The surface this antibody covered on a HIT domain-containing protein from Pseudomonas was largely hydrophobic. It ran along a strand bearing L13, P14 and V15, then into a patch where L23 and F34 met the helix carrying L64, M67, L68, T71 and F72.

Target sequence: MFALDSRLQQDTLPVGDFPLCRLVLMNDAQYPWFILVPRRDEISELFQLDTDDQQQLWQETTALAEMLKDTFGADKMNVATLGNMVSQLHMHVIVRRCGFHADSDTHSTHIRTV

Starting antibody Fv: VH: EVQLVESGGGLVQPGGSLRLSCAASGYTNILYAINWVRQAPGKGLEWVGDILMLFGITNYNQNFKDRFTISRDKSKNTAYLQMNSLRAEDTAVYYCARSGIGGKHFNVFDYWGQGTLVTVSS VL: DIQMTQSPSSLSASVGDRVTITCRASESVYDYGRIFLNWFQQKPGKAPKLLIYSASSLQSGVPSRFSGSGSGTDFTLTISSLQPEDFATYYCHQNRGTPQAFGQGTKVEIK

The two are predicted to dock like this:
Amino acid sequence: MFALDSRLQQDTLPVGDFPLCRLVLMNDAQYPWFILVPRRDEISELFQLDTDDQQQLWQETTALAEMLKDTFGADKMNVATLGNMVSQLHMHVIVRRCGFHADSDTHSTHIRTV
Amino acid sequence: EVQLVESGGGLVQPGGSLRLSCAASGYTNILYAINWVRQAPGKGLEWVGDILMLFGITNYNQNFKDRFTISRDKSKNTAYLQMNSLRAEDTAVYYCARSGIGGKHFNVFDYWGQGTLVTVSS
Amino acid sequence: DIQMTQSPSSLSASVGDRVTITCRASESVYDYGRIFLNWFQQKPGKAPKLLIYSASSLQSGVPSRFSGSGSGTDFTLTISSLQPEDFATYYCHQNRGTPQAFGQGTKVEIK
């Protein structure tokens, strides 16, 4: 049975489900920061997904990135999977605005209602 | 300010079809869902389903999934409820309600339309 | 599916009375560090109006005589001193699970 890692649950809000992935939104991020989590048990690495699931993950990731770039007017979409603290496979899809501010490489936007 | 306006209700025969619209306006976070909630005469509230306006992701009360379809036109900020194979028990006021995807009011219906009456009668 | 049960189905009360309405969920409505339990007021011919979200947080513009409490599966809406404008039907609601669900409603009437 698929369950979202408890650290992801603590740090995110549930958004919805694509055919393969659960979509969650990082709490209180200074820029739009989404995470896709394939709904498969005991998957920590991309290569553990079968071929159809790997293709589906990329389809959902790239569709999400395009929608977010258009919606938020991003200069850059950052896409990555990182397992430093959470071993469950999850794909970060992050809206970034490069080169606008010296204090970071991001142009922060609030993604919360009001 | 956020406003929601339902339209498309009316009288329809059993077995018929009807499409309701929910037009949303006002500036807020673009991450929101439109929910359909119905209320039969003298009865309580029943959640029908929702759609995330940006992503097109839908969720349904399984009681309606075979007959009702939720869609949207993102450019018009409008959600639709397509109702097919209507029955007398579908007679109700149909509300649309907005829920935000972020913030302190996460997924809570803070704005409602006025409702549109659907009557299914021979 | 998460079933929501309200009690009582109706009650009669006088202006100034303390009113308590209870709501029970068939399973926990806690998830993502949040309580997915909300309260709505509905007057005849009108759309519902949000009163309380996340079990106990008062919505902006709602009088402080309304309060919510509870955890796990058992929740309470309290009106500390009933006013004439509070005669309405009250619904609890869970937005943790799909389908979302409302209780059957509690009608509060003037005695």

Binder residues are labelled heavy or light, and unlabelled residues belong to the target. Numbering is sequential along each chain. All structures and outcomes here were computed, not measured.

## Round 1: heavy 30, light 31

Bearing heavy I30->P / light D31->E, the binder was predicted to bind more strongly, and it became the incumbent. In CDR-H1, isoleucine had rested on F72, whereas proline touched T71 as well and may have stiffened the loop. Either acid in CDR-L1 only grazed Q9. The contacts point toward the proline, but neither substitution was tested alone.

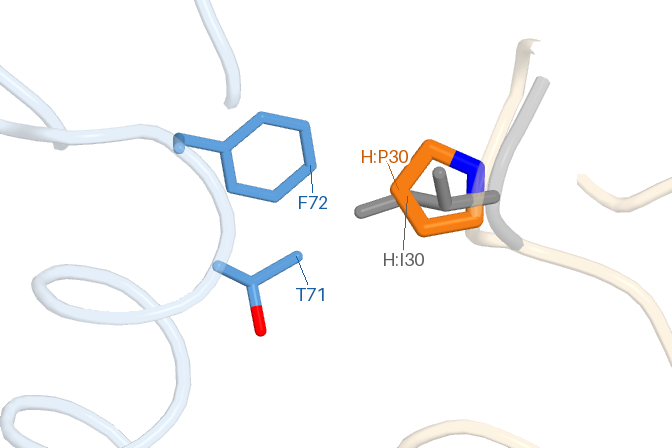
Heavy I30->P beside T71 and F72, with the old side chain gray, the new one orange and target residues blue. Here and below, any dashes link polar atoms that lie close in one sampled model; a bond that most other predictions lack is treated as absent in the text.

## Round 2: heavy 106

Heavy F106->H was evaluated next, and its predicted binding beat the incumbent's. Histidine kept this CDR-H3 position's packing on L13 and P14 and added a hydrogen bond to the P14 backbone, which phenylalanine's side chain cannot make. A flat ring with a polar edge seemed to suit this strand, and the histidine was carried forward.

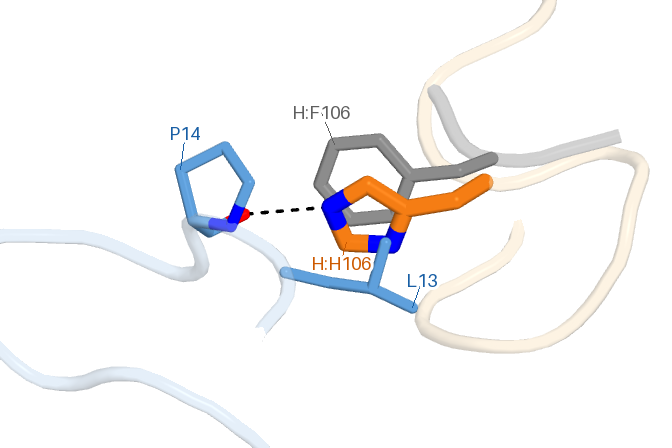
Heavy F106->H with target L13 and P14.

## Round 3: heavy 30, 103 and 106

The model's verdict on heavy P30->I / heavy G103->V / heavy H106->L was greatly impaired binding. Heavy I30 still touched T71 and F72, and heavy V103, like glycine, only brushed L13. Leucine, however, lost the histidine's packing and hydrogen bond, a plausible part of the cost. Heavy L31 also left F72 and heavy F55 left F18, while light R34 gained a hydrogen bond to the T12 backbone.

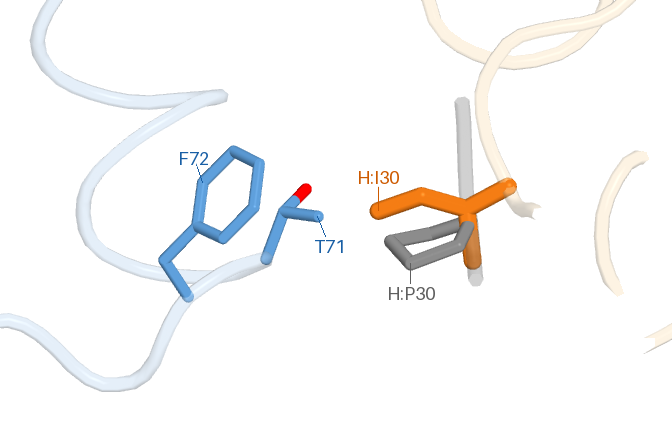
Heavy P30->I with target T71 and F72.

## Round 4: heavy 55

With heavy F55->Y, the binder was expected to bind far less strongly, and it could not be placed reliably on the target. This CDR-H2 phenylalanine had nestled among V15, F18, L23, F34, L64, M67 and L68. Tyrosine adds only a hydroxyl, but so greasy a pocket probably offered it neither room nor a hydrogen-bonding partner.

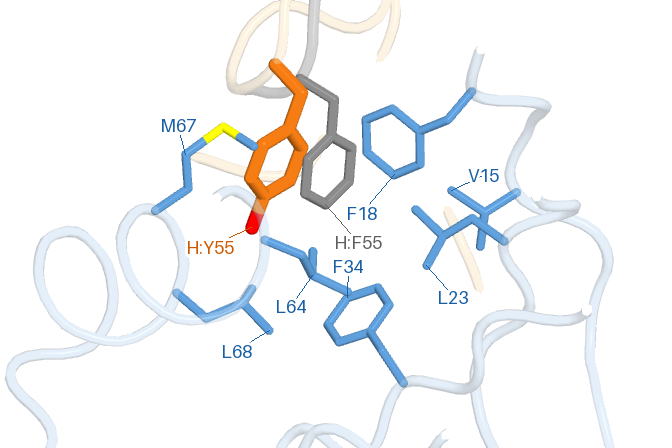
Heavy F55->Y laid onto the earlier pose, among target V15, F18, L23, F34, L64, M67 and L68.

## Round 5: heavy 57, light 31 and 34

Heavy I57->V / light E31->D / light R34->P fell far below the incumbent in predicted binding. Locally, little changed: valine retained D17 and F18 and added G16, aspartate still skimmed Q9, and proline still met L13. Elsewhere, heavy F55 lost V15, and light Y32 lost L4 and Q9. Proline may have reshaped CDR-L1, though its effect was not isolated.

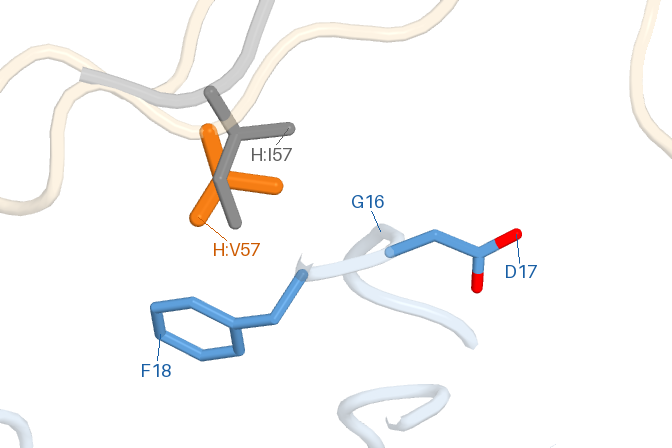
Heavy I57->V with target G16, D17 and F18.

## Round 6: heavy 31, light 32

For heavy L31->Y / light Y32->R, the prediction was much poorer binding, with no dependable pose. Heavy L31 had packed against F34 and F72, and light Y32 against L4, Q9, L13 and P14. Adding bulk at one mostly nonpolar site and charge at the other could have disturbed both ends of the interface.

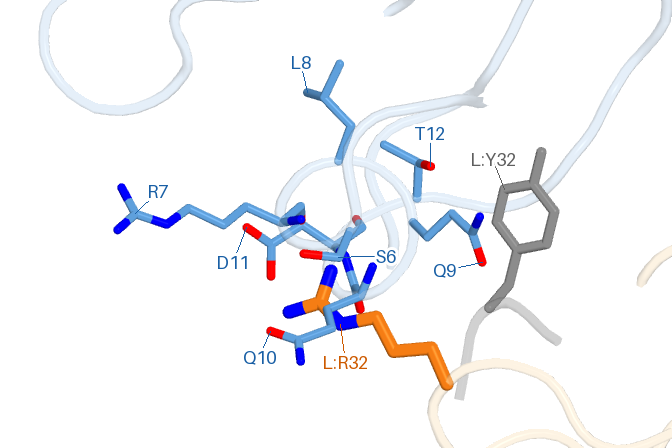
Light Y32->R laid onto the earlier pose, beside target residues S6 through T12.

## Round 7: heavy 106

Carrying heavy H106->W, the binder was predicted to bind less strongly. Tryptophan preserved the packing on L13 and P14 and the backbone hydrogen bond, and it even reached V15. The contacts did not explain the decline, and touching more of the target was no guarantee of improvement.

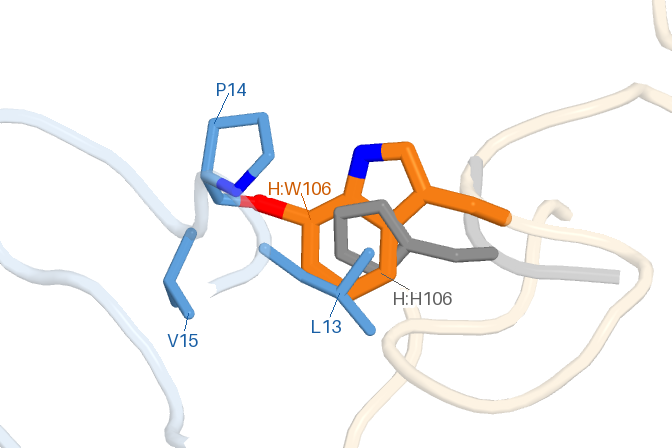
Heavy H106->W with target L13, P14 and V15.

## Round 8: heavy 103, light 32 and 36

On evaluation, heavy G103->Y / light Y32->I / light F36->V gave far weaker computed binding than the incumbent. The pose shifted, and heavy Y103 met D28 where glycine had grazed L13. Light I32 kept Q9 and P14 and added Q10 but gave up L4 and L13, while light V36 lost the phenylalanine's contact with P14. Removing both CDR-L1 rings may have loosened the hold on the strand.

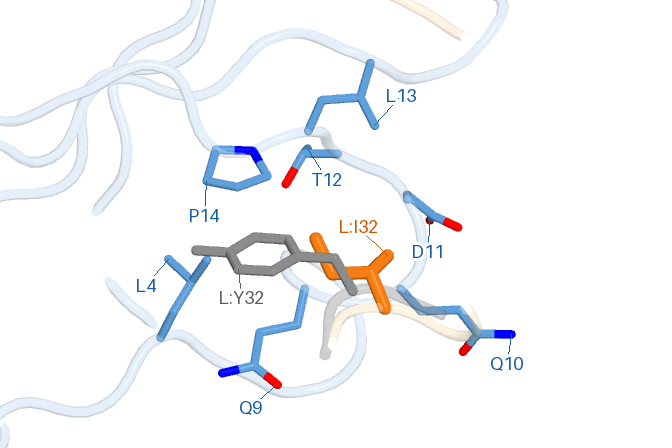
Light Y32->I with target L4 and Q9 through P14.

## Round 9: heavy 31 and 55, light 36

The model returned sharply impaired binding for heavy L31->I / heavy F55->L / light F36->Y. No trustworthy pose emerged to compare with the old contacts: heavy L31 on F34 and F72, heavy F55 in its pocket, and light F36 on P14. Leucine may have underfilled the pocket, but the other substitutions could also have contributed.

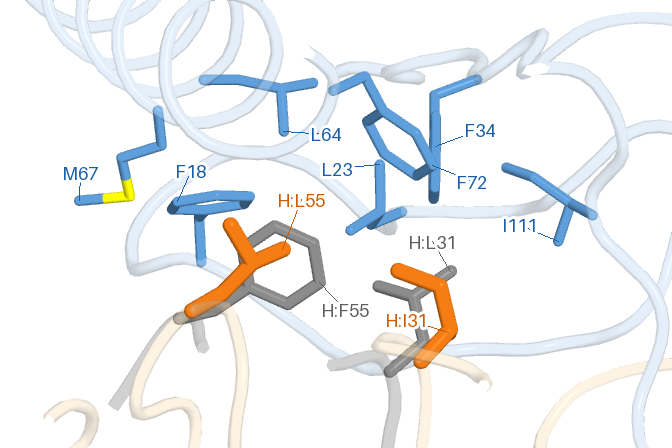
Heavy F55->L / heavy L31->I with target F18, L23, F34, L64, M67, F72 and I111.

## Round 10: heavy 31 and 55

Given heavy L31->F / heavy F55->R, the binder was expected to bind much less strongly, and its placement was uncertain. Keeping the old pose would have meant burying arginine's charge among hydrophobic side chains, which is usually costly. The effect of a larger residue beside F34 and F72 could not be separated from this.

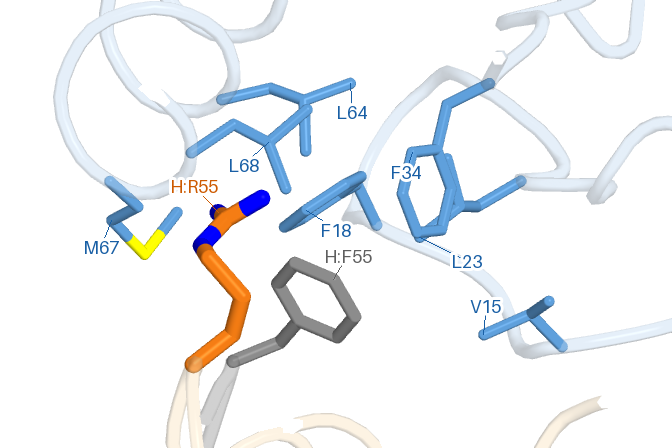
Heavy F55->R laid onto the earlier pose, among target V15, F18, L23, F34, L64, M67 and L68.

## Round 11: light 32

Light Y32->F came out about level with the incumbent in predicted binding. Phenylalanine held on to L4, Q9, L13 and P14 and also touched V24, suggesting that the ring did the work and the hydroxyl mattered little. With no clear gain, tyrosine stayed.

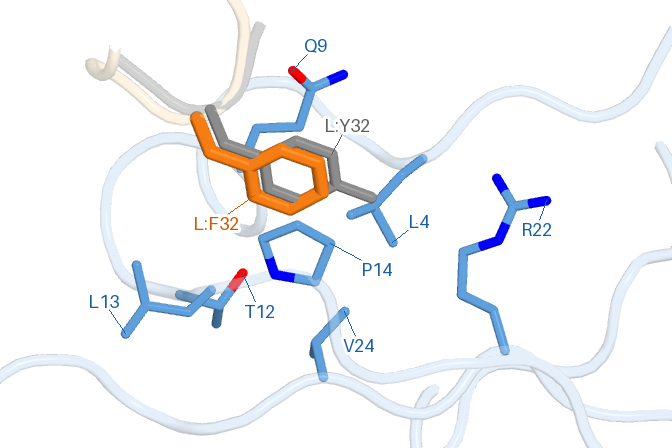
Light Y32->F with target L4, Q9, T12, L13, P14, R22 and V24.

## Round 12: heavy 52, light 100

Modelling heavy L52->V / light Q100->W indicated severely reduced binding. In CDR-H2, the shorter valine barely reached V15, where leucine had packed. Neither residue at light 100, in CDR-L3, made lasting contact with the target. Yet light Y32 lost L4 and L13, and light F36 lost P14, so the bulky tryptophan may have displaced its neighbours.

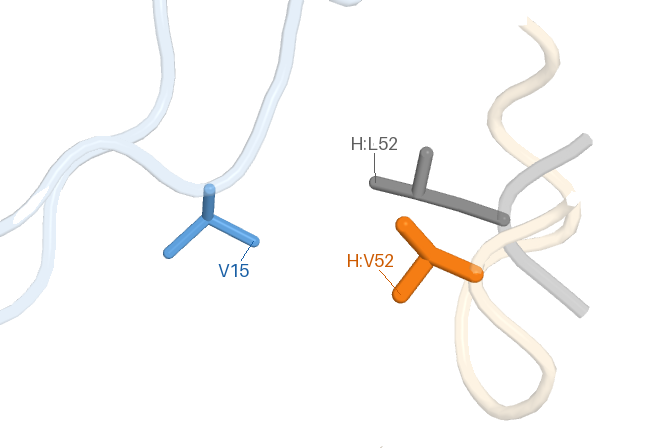
Heavy L52->V with target V15.

## Round 13: heavy 52 and 58, light 36

With heavy L52->V / heavy T58->I / light F36->W, the binder was predicted to bind more strongly, and it became the incumbent. Heavy V52 again only brushed V15, so that substitution alone was unlikely to explain the previous round's drop. Heavy 58 stayed off the target before and after. Light W36 kept the packing on P14, and light R34 gained a hydrogen bond to N27. Broad aromatic rings often pack well against proline, though the gain belonged to the combination.

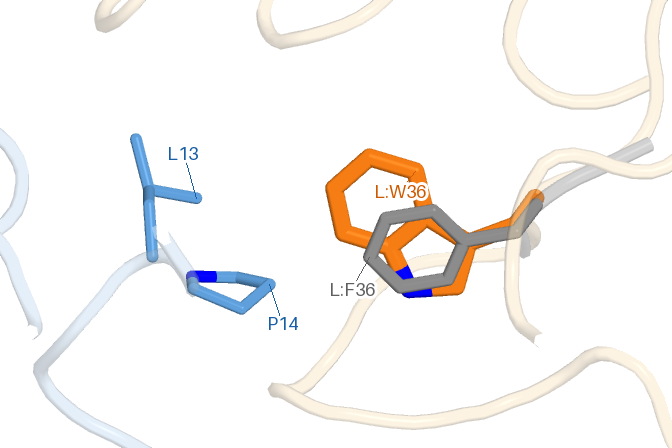
Light F36->W with target L13 and P14.

## Round 14: heavy 30 and 102, light 32

Heavy P30->T / heavy G102->E / light Y32->R was computed to bind far more weakly than the incumbent, and it adopted a different pose. Heavy 30 traded T71 and F72 for hydrogen bonds to the V15 backbone. Heavy E102 lost the glycine's faint contact with L13 and L25. Light R32 abandoned the strand and formed salt bridges with E66 and D70. These polar contacts apparently could not replace the original hydrophobic fit.

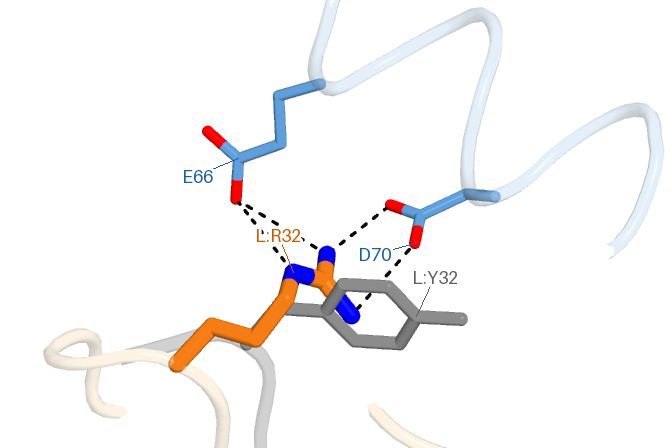
Light Y32->R with target E66 and D70, the old binder laid onto the new pose.

## Round 15: heavy 55, light 32

The output for heavy F55->L / light Y32->L predicted a steep loss of binding. Heavy L55 retained only L64 and M67 from the pocket, while light L32 slid to Q10 through L13, losing L4, Q9 and P14. Heavy H106 and light W36 also left P14, and light R34 left L13. New contacts, from heavy I57 to V15 and L23 and from heavy N59 to the V15 backbone, seemingly did not compensate.

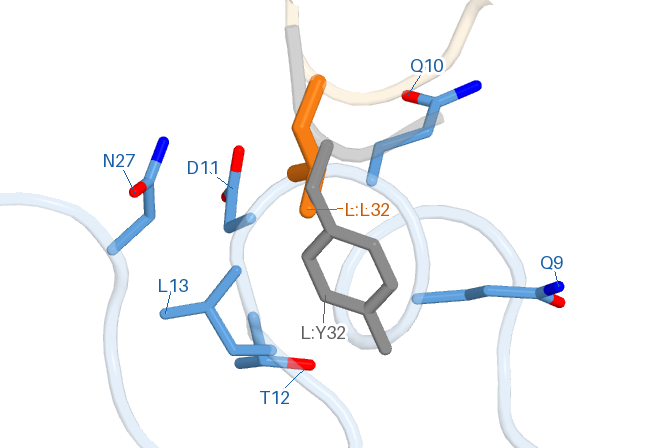
Light Y32->L with target Q9 through L13 and N27, the old binder laid onto the new pose.

## Round 16: heavy 57

Bearing heavy I57->N, the binder had lower predicted affinity. Isoleucine had lain across G16, D17 and F18, whereas asparagine only skimmed V15, G16 and D17 and lost F18. The polar amide was probably a poorer cover for this edge of the pocket.

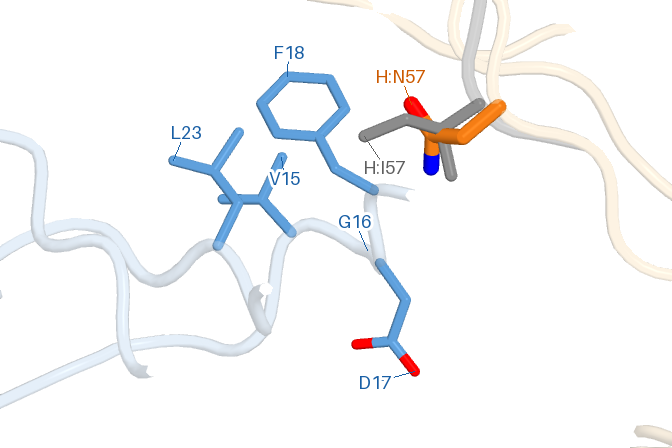
Heavy I57->N with target V15, G16, D17, F18 and L23.

## Round 17: heavy 55, light 32

Heavy F55->I / light Y32->L was evaluated as far weaker than the incumbent in predicted binding. Heavy I55 reached F18, L23, F34 and L64 but missed V15, M67 and L68. Light L32 again slid to Q10 through L13, and heavy H106 and light W36 again left P14. Light W36 took up L13 as light R34 lost it, heavy I57 gained L23, and heavy N59 bonded to the V15 backbone. As in round 15, aliphatic side chains seemed poor stand-ins for the pair of rings.

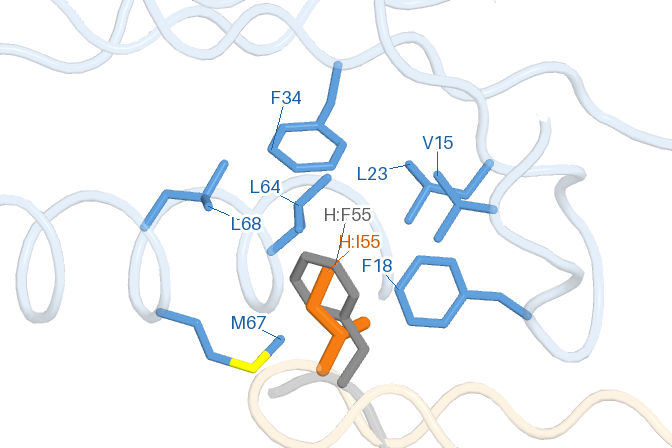
Heavy F55->I among target V15, F18, L23, F34, L64, M67 and L68.

## The resulting design

The best design came from round 13 and carried heavy I30->P / L52->V / T58->I / F106->H with light D31->E / F36->W. It was predicted to bind far more strongly than the starting antibody, with a confidently modelled interface.

Final sequence: VH: EVQLVESGGGLVQPGGSLRLSCAASGYTNPLYAINWVRQAPGKGLEWVGDIVMLFGIINYNQNFKDRFTISRDKSKNTAYLQMNSLRAEDTAVYYCARSGIGGKHHNVFDYWGQGTLVTVSS VL: DIQMTQSPSSLSASVGDRVTITCRASESVYEYGRIWLNWFQQKPGKAPKLLIYSASSLQSGVPSRFSGSGSGTDFTLTISSLQPEDFATYYCHQNRGTPQAFGQGTKVEIK

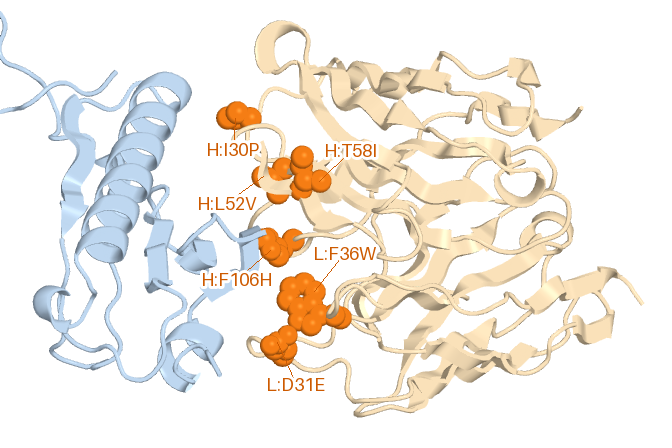
The final complex, with the target pale blue, the binder pale orange and side chains that differ from the start as orange spheres.

## What this target wants

The predictions favored phenylalanine at heavy 55, filling the pocket between V15, F18, L23, F34 and the helix. Around it they favored nonpolar residues: heavy P30, L31 and L54 toward T71 and F72, heavy I57 over F18, and heavy I101 on V15, although heavy 54 and 101 were never varied.

Along L13 and P14, they favored rings: histidine at heavy 106 with its backbone hydrogen bond, and tyrosine or phenylalanine at light 32. The best combination also placed tryptophan at light 36, with light R34 bonding to N27.

They disfavored a hydroxyl at heavy 55, asparagine at heavy 57 and tryptophan at heavy 106. Every design that put a charged or aliphatic side chain at heavy 55 or light 32 also had much weaker predicted binding, though those substitutions always came with others.